# Tuning a nanobody against an Actinoplanes NIPSNAP family protein

The target was a NIPSNAP family protein from Actinoplanes, and the sequence used may represent a single domain of it. The site considered here combined helices rich in charged side chains with strands bearing aromatic, aliphatic and basic ones.

Target sequence: MITCVVHYTIDPAQIPAFERFAHEWMRLVAAHGGIHHGYFLPAEGASDRAEALFSFDSLAAYEQYRTRFGVDPEFIAADRIRDESGCVLRYERTFMRPLLPPAA

The binder was a nanobody (VHH) of 126 residues.

Starting sequence: DVQLVESGGGLVQAGGSLRLSCAASGFTFSDYSMYWGRQAPGKGREWVSGISWGTGVKAYASSVKGRFTISRDNAKNTLYLQMNNLKPEDTALYYCVKDNDPYGMLMTRIDYFEYWGQGTQVTVSS

Computed backbone of the complex, before any changes:
Amino acid sequence: MITCVVHYTIDPAQIPAFERFAHEWMRLVAAHGGIHHGYFLPAEGASDRAEALFSFDSLAAYEQYRTRFGVDPEFIAADRIRDESGCVLRYERTFMRPLLPPAA
Amino acid sequence: DVQLVESGGGLVQAGGSLRLSCAASGFTFSDYSMYWGRQAPGKGREWVSGISWGTGVKAYASSVKGRFTISRDNAKNTLYLQMNNLKPEDTALYYCVKDNDPYGMLMTRIDYFEYWGQGTQVTVSS
Repeated sequence: MITCVVHYTIDPAQIPAFERFAHEWMRLVAAHGGIHHGYFLPAEGASDRAEALFSFDSLAAYEQYRTRFGVDPEFIAADRIRDESGCVLRYERTFMRPLLPPAA
Repeated sequence: DVQLVESGGGLVQAGGSLRLSCAASGFTFSDYSMYWGRQAPGKGREWVSGISWGTGVKAYASSVKGRFTISRDNAKNTLYLQMNNLKPEDTALYYCVKDNDPYGMLMTRIDYFEYWGQGTQVTVSS
């Protein structure tokens, strides 16, 4: 299993739009064979940083999943929320091996 | 190999117009967000405009909004920048810039991108 960690720099004035985008993406990742571990938004400290984590069985599975973004209407709609609002100033992706707590 | 070849620069009087083109090859053009950057003499590289891969959402620096229009033709693997009402302050080397990753989010910072063209010179005389 591989986890994608997305490190965001966001516009604090556009956090509501970022949240709408994030809600759609969590649902879409789950619908398309991934496990979304959540979005983590500013609370204390920096007002413009957010994190998202999601996992797939492998990098190959992630690459296959990513090919749907340009053709699936629901992914396109979610992308529009993010891009039209300008809520993401910058992002980085890092792929990591997960070490997660046992399910309860 | 990624190649980005800009054209359409030149000398133009203030108030004039130019249309820049960027011919792209070596990658699936339609999968990538694309950007225009510029570098004025003695200054750092500056983000000018971006266009998303999927939705075609366009973004502009405040200094060019209303005057410049970014567009793309995915069938021709070509990025465009229509520049109207040009000012001497627009004088710069203009670069075509490719996002590092496919299906990326549209960004307003370009300092982390690896793939830049050679640039095309735009000179605006007063």

All structures and outcomes below were computed with a structural model, so they are plausible predictions that no measurement has checked. Residues are numbered sequentially along each chain, not by an antibody scheme. Each variant was made from, and compared with, the best design up to that point, called the baseline.

## The central stretch of CDR3

M107S replaced a long, flexible methionine in the binder's CDR3 with a small polar residue. The starting design could not be placed reliably on the target, so M107 had no assignable partners. Predicted binding was weaker, and the starting design remained the baseline. The variant's placement was also uncertain, leaving no contacts to explain the result.

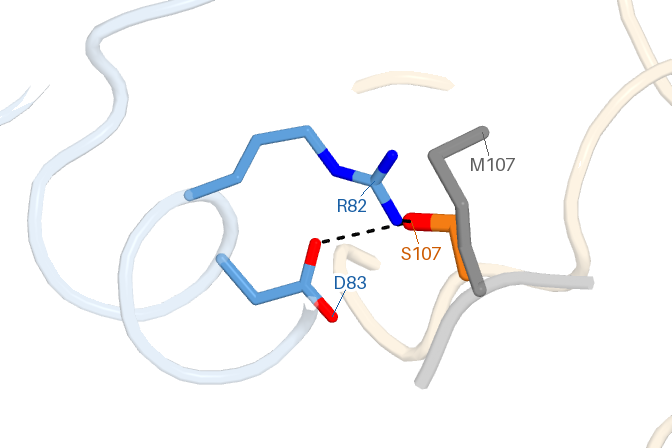
M107S near target R82 and D83, with the old binder laid onto the new pose, the old side chain in gray, the new one in orange and target residues in blue. In every panel, a dashed line is a polar contact in that particular model; the text counts only contacts that most of the models share.

P102R/L106F changed two CDR3 residues that likewise had no dependable contacts. The pair was computed to be favorable and became the baseline. The complex now had a credible arrangement, in which binder R102 made a backbone hydrogen bond with target R66 and binder F106 rested against target D83. Removing proline may have freed the backbone, and phenylalanine may have offered a broader packing surface, but neither mutation could be credited alone.

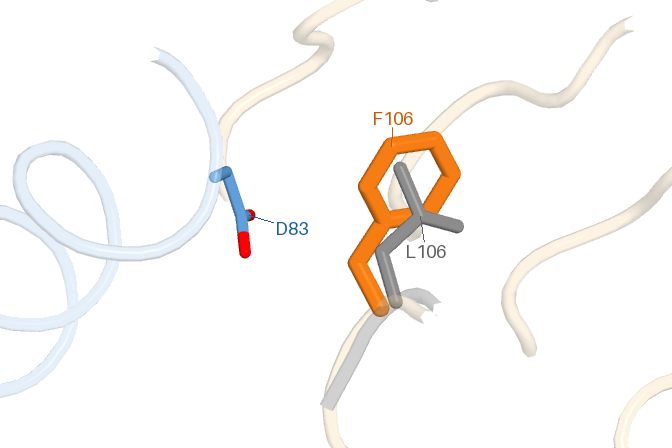
L106F, from the P102R/L106F variant, beside target D83.

R102L put a branched hydrocarbon in place of the arginine that formed the backbone hydrogen bond with target R66. Predicted binding became much weaker, so R102 stayed. The model could no longer position the binder with confidence. Leucine can in principle make the same backbone bond, which suggested that arginine's length or polarity mattered in a way that this contact did not reveal.

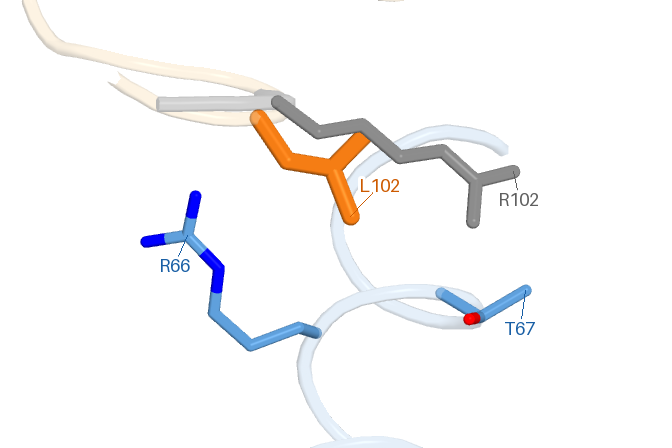
R102L with target R66 and T67.

M105Q exchanged methionine for an amide of similar length. Binder M105 had nestled among target Y8, R82 and Y91, with a backbone hydrogen bond to Y91. This mutation strengthened predicted binding and was carried forward.

Q105 kept those contacts and added a hydrogen bond to target Y8. Elsewhere, binder Y103 gained contact with target F69, while binder T55 lost a backbone hydrogen bond to target R80. Glutamine probably suited this niche because tyrosine and arginine offer polar groups as well as packing surfaces, and an amide can use both.

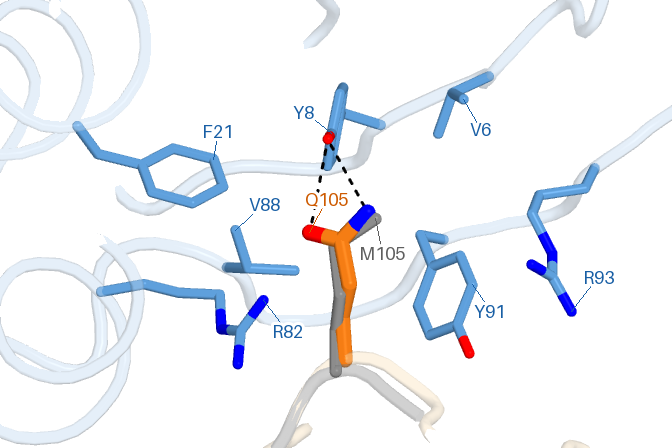
M105Q among target residues including Y8, R82 and Y91.

Y103F removed the hydroxyl from a binder ring that lay against target R66 and F69. Predicted binding was essentially unchanged, and the baseline kept its tyrosine. F103 touched the same residues, suggesting that the ring did the work and the hydroxyl added little.

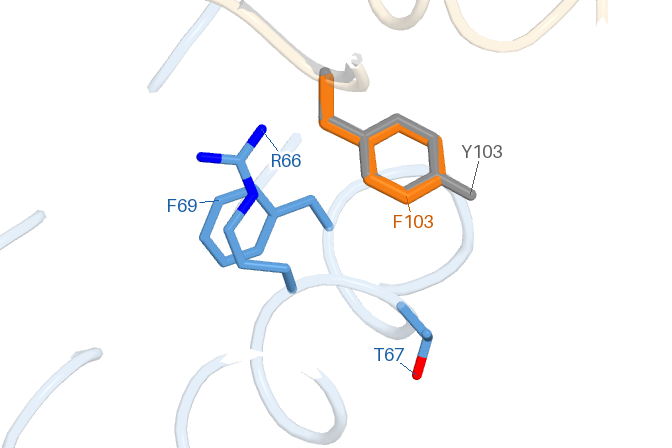
Y103F next to target R66, T67 and F69.

## The helix around target D83

F106Y added a hydroxyl to the binder ring that rested on target D83. The change was computed to be strongly unfavorable and was discarded. No reliable binding geometry emerged, so the cause was uncertain. The hydroxyl may have lacked room, or it may have been buried without a hydrogen-bonding partner.

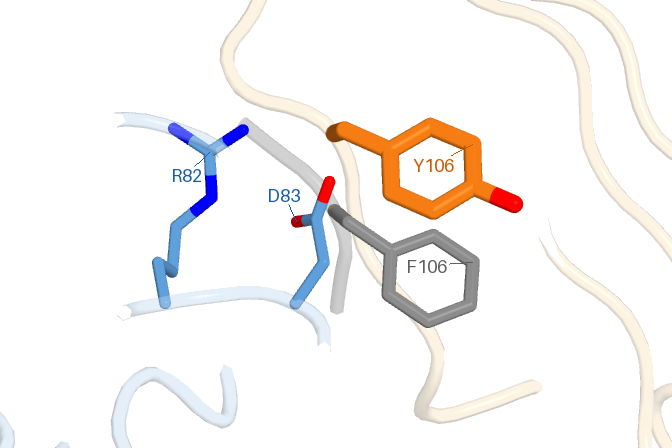
F106Y beside target R82 and D83.

In CDR2, T55D introduced a carboxylate where the binder's threonine had touched target D79 and R80 and hydrogen-bonded to D83. Predicted binding was far weaker, and T55 was retained. The variant had no trustworthy placement. Charge repulsion was a reasonable inference: despite the nearby arginine, the new aspartate would have faced target D79 and D83 while giving up threonine's hydrogen-bond donor.

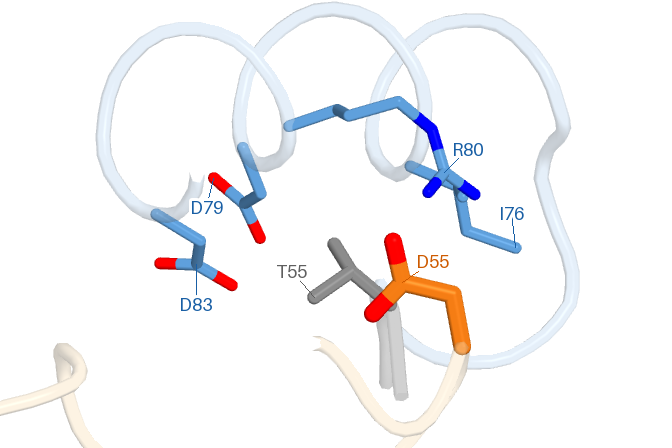
T55D laid onto the earlier design's pose, with target I76, D79, R80 and D83.

## CDR3 along the target strand

Y103Q/M107V altered both the binder ring that met target R66 and F69 and the methionine that lay along target L89, R90 and Y91. Together, the mutations were computed to be highly unfavorable, and the baseline stood.

V107 still touched the same strand residues, whereas Q103 traded the ring's packing for a backbone hydrogen bond to R66. Binder R102 came close to the like charge of target R66. CDR2 shifted too: T55 lost its contact with target D79 and its hydrogen bond to D83 while reaching I76, and binder V57 met target R80. Losing the ring may have unsettled the wider interface, although this variant alone could not separate the two mutations.

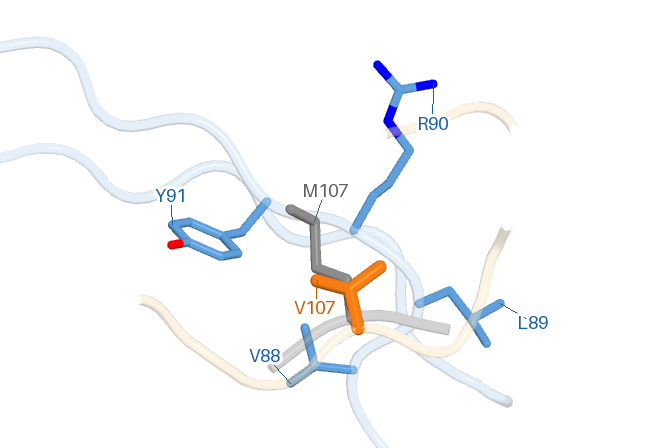
M107V, from the Y103Q/M107V variant, with target V88, L89, R90 and Y91.

D101E/M107H lengthened an acidic side chain and put an imidazole ring at position 107. Binder D101 had formed a hydrogen bond to target Y91 and a salt bridge with R93, while M107 had covered target L89 through Y91. Much weaker predicted binding ruled out the pair. The complex could not be modelled with confidence. Glutamate might have overshot its partners, or histidine might have fitted poorly against the strand.

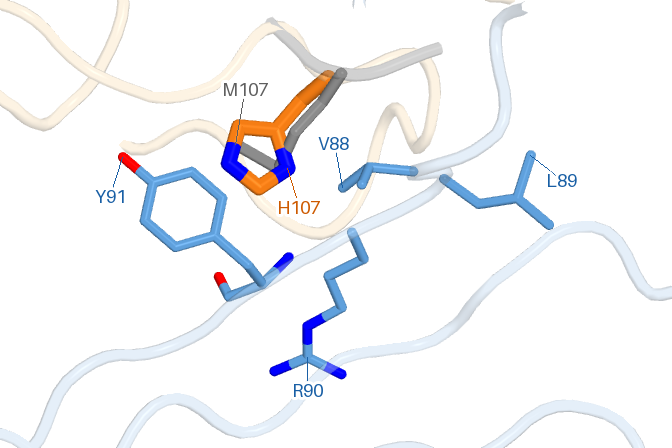
M107H, from D101E/M107H, laid onto the earlier design's pose near target V88 through Y91.

F106L restored the binder's original leucine in place of the ring contacting target D83. The reversion was computed to be unfavorable and was not kept. L106 still reached D83, but binder R109 lost both its packing and its backbone-to-backbone hydrogen bond with target L89. This isolated a benefit of phenylalanine, which seemed to help hold a neighboring part of CDR3 against the strand.

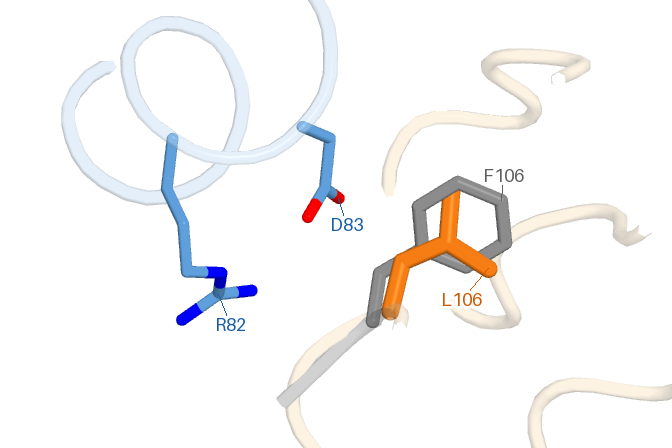
F106L with target R82 and D83.

G104S/R109K added a side chain at a glycine and swapped one basic residue for another. Binder G104 had only grazed target R66, R82 and Y91, while R109 had lain against target L89 and paired with its backbone. Predicted binding weakened sharply, leaving the baseline in place. With no dependable model of the complex, neither mutation could be singled out. The loop may have needed glycine's small size and backbone freedom, or arginine's broad, flat end group.

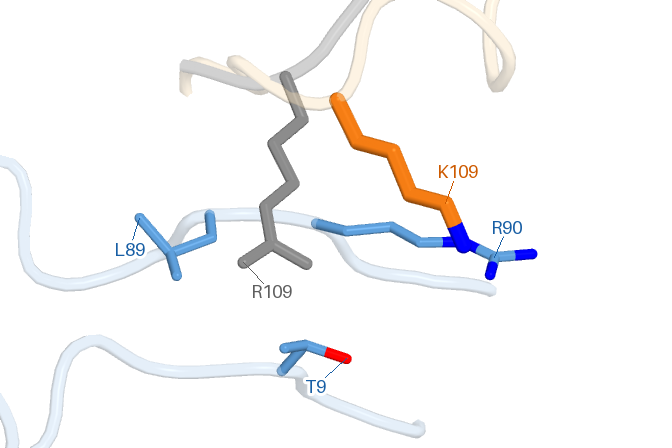
R109K, from G104S/R109K, laid onto the earlier design's pose with target T9, L89 and R90.

M107V, on its own, shortened the binder side chain that spanned target L89, R90 and Y91. Predicted binding was stronger, and this variant became the baseline.

V107 contacted R90 and Y91. Further along CDR3, D111 gained a backbone hydrogen bond to target R90 and Y112 settled against target Y91, although binder Y103 lost contact with target F69. Valine favors an extended backbone, which may have helped the loop align with the strand. The result also pointed to Y103Q, alone or in combination with valine, as the likely problem in the earlier pair.

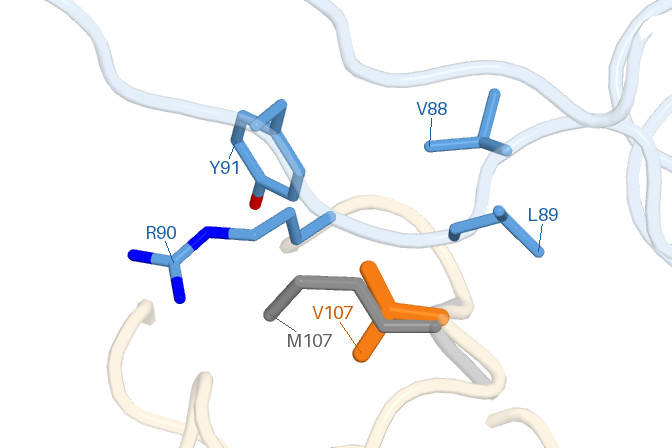
M107V alongside target V88, L89, R90 and Y91.

D101V substituted a nonpolar side chain for the binder aspartate that bonded to target Y91 and R93. It was computed to be very unfavorable, so D101 remained. The binder's position became uncertain. Valine's side chain can supply neither a hydrogen bond nor a salt bridge, and their loss was the likely cause.

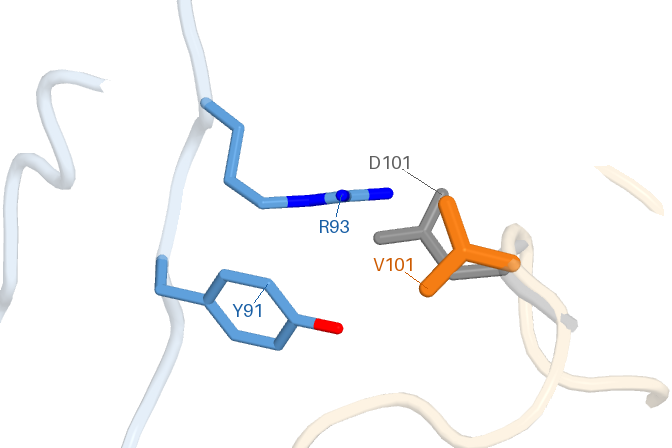
D101V laid onto the earlier design's pose beside target Y91 and R93.

## Packing contacts in CDR2 and CDR3

V57A trimmed a CDR2 side chain that leaned on target D83 and E84. The outcome was much weaker predicted binding, and valine was kept. A57 still touched D83 but no longer reached E84. Even acidic residues have carbon atoms to pack against, and covering them probably helped, though this small contact change did not fully explain so large an effect.

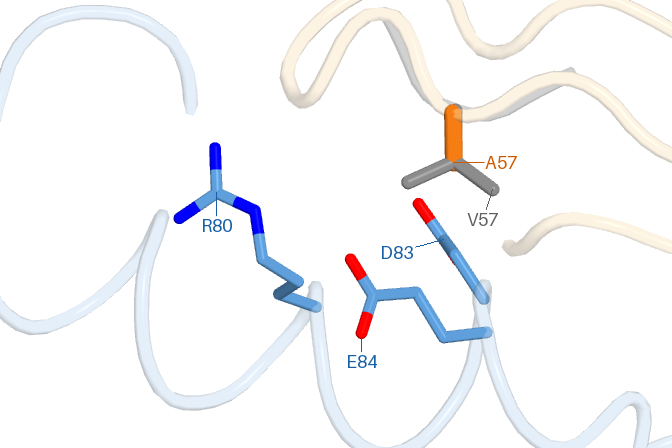
V57A near target R80, D83 and E84.

Y112I replaced the CDR3 ring lying against target R90 and Y91 with a shorter, branched side chain. The model found this strongly unfavorable, and the baseline was unchanged. I112 contacted only R90. Binder T108 also lost its backbone pairing with target L89, and binder D111 lost its backbone hydrogen bond to target R90. The tyrosine therefore appeared to brace the loop along the strand.

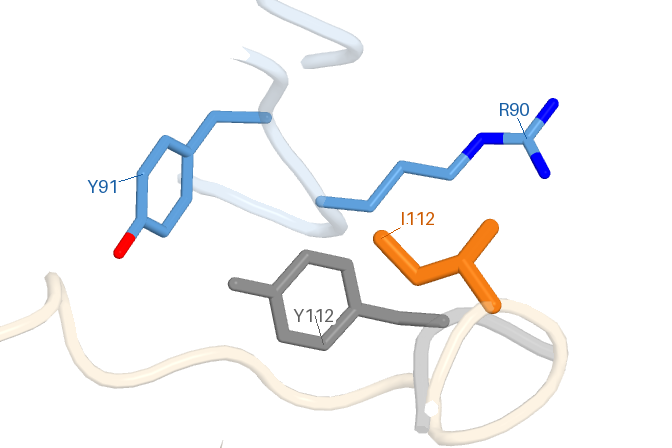
Y112I with target R90 and Y91.

Y103F was made again on the V107 baseline, where the binder's tyrosine touched only target R66. The computed effect was roughly neutral, and Y103 stayed. Phenylalanine preserved the R66 contact, so the hydroxyl seemed dispensable in both backgrounds.

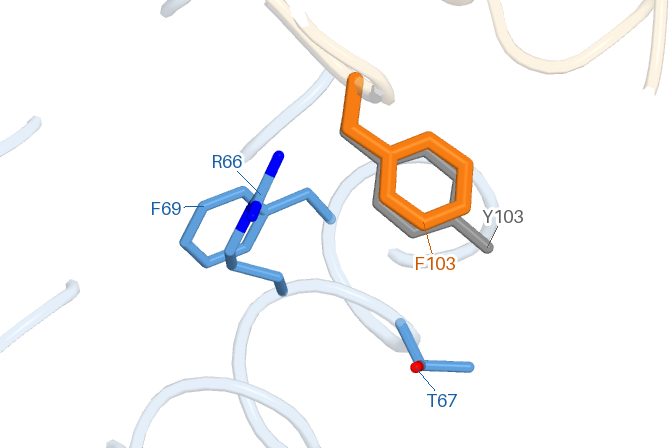
Y103F in the V107 background, with target R66, T67 and F69.

## Polar contacts on helix and strand

T55Q/F106E introduced a longer amide in CDR2 and an acid in CDR3. Binder T55 had touched target D79 and R80, with a backbone hydrogen bond to R80 and a hydrogen bond to D83, the residue against which F106 rested. The combination gave far weaker predicted binding and was dropped. No convincing complex was obtained. Glutamate may have been repelled by D83, and glutamine may have been too long for threonine's role, but their effects were not separable.

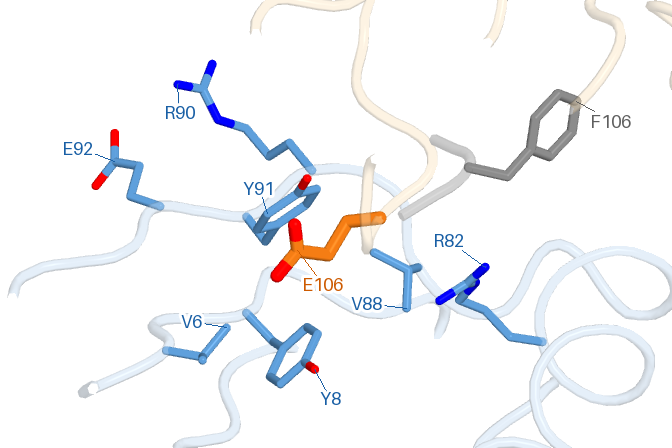
F106E, from T55Q/F106E, laid onto the earlier design's pose among target residues including Y8, R82, R90 and Y91.

D101S placed a small, neutral hydroxyl group where the binder's aspartate had hydrogen-bonded to target Y91 and paired with the charge of R93. This was computed to be highly unfavorable, and aspartate was retained. The variant could not be placed reliably. Taken with the valine result, this suggested that the position needed aspartate's charge and reach, and that polarity alone was insufficient.

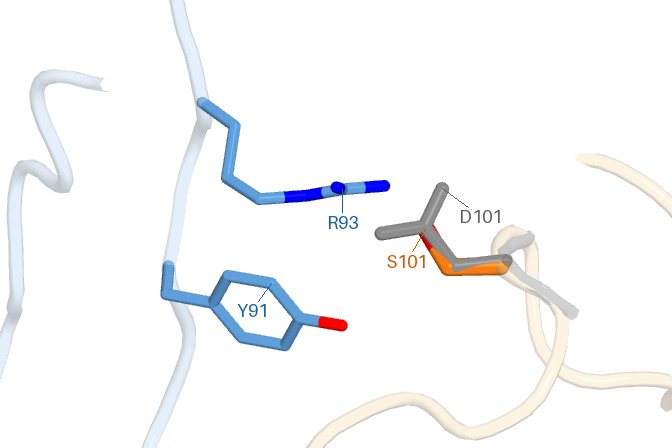
D101S laid onto the earlier design's pose with target Y91 and R93.

## The whole interface

The best design carried P102R/M105Q/L106F/M107V. Its predicted binding was far stronger than that of the starting nanobody, and its interface was modelled with confidence.

Final sequence: DVQLVESGGGLVQAGGSLRLSCAASGFTFSDYSMYWGRQAPGKGREWVSGISWGTGVKAYASSVKGRFTISRDNAKNTLYLQMNNLKPEDTALYYCVKDNDRYGQFVTRIDYFEYWGQGTQVTVSS

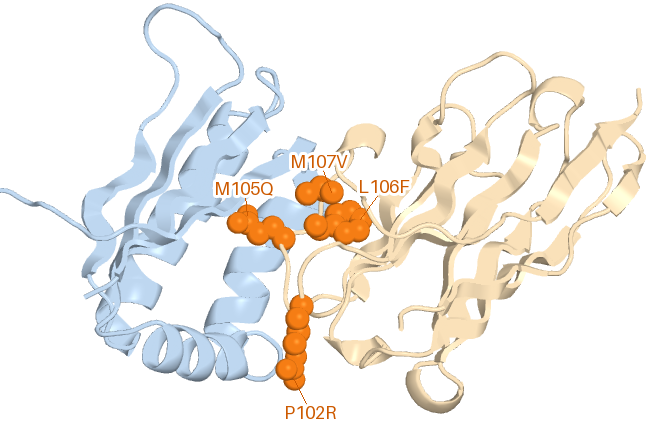
The final complex, with the target in pale blue, the binder in pale orange and the side chains that differ from the start as orange spheres.

Along the target strand, the predictions favored a CDR3 that paired backbone to backbone, through binder T108 with target V88 and L89 and through binder R109 with L89. Compact V107 and aromatic Y112 covered target R90 and Y91. Acidic binder residues met the strand's positive charges, D101 with R93 and D111 with R90. Between strand and helix, glutamine at binder position 105 combined packing with a hydrogen bond to target Y8.

On the helical side, the predictions favored neutral residues around target D83: hydrogen bonds from S52 and T55, and nonpolar contact from V57 and F106. Binder W53 lay against target F69 and G70, although it, like S52, T108 and D111, was never varied. Near target R66, the preference was for arginine at binder position 102 and an aromatic ring, either tyrosine or phenylalanine, at 103.

The predictions argued against adding acid near target D79 and D83, removing the charge of binder D101, putting leucine at 102, shrinking V57 or Y112, and replacing F106 with even a close relative. G104S and R109K also warranted caution, though they were only assessed together. Overall, the modelled target favored side chains that matched its local chemistry while preserving the backbone hydrogen bonds along its strand.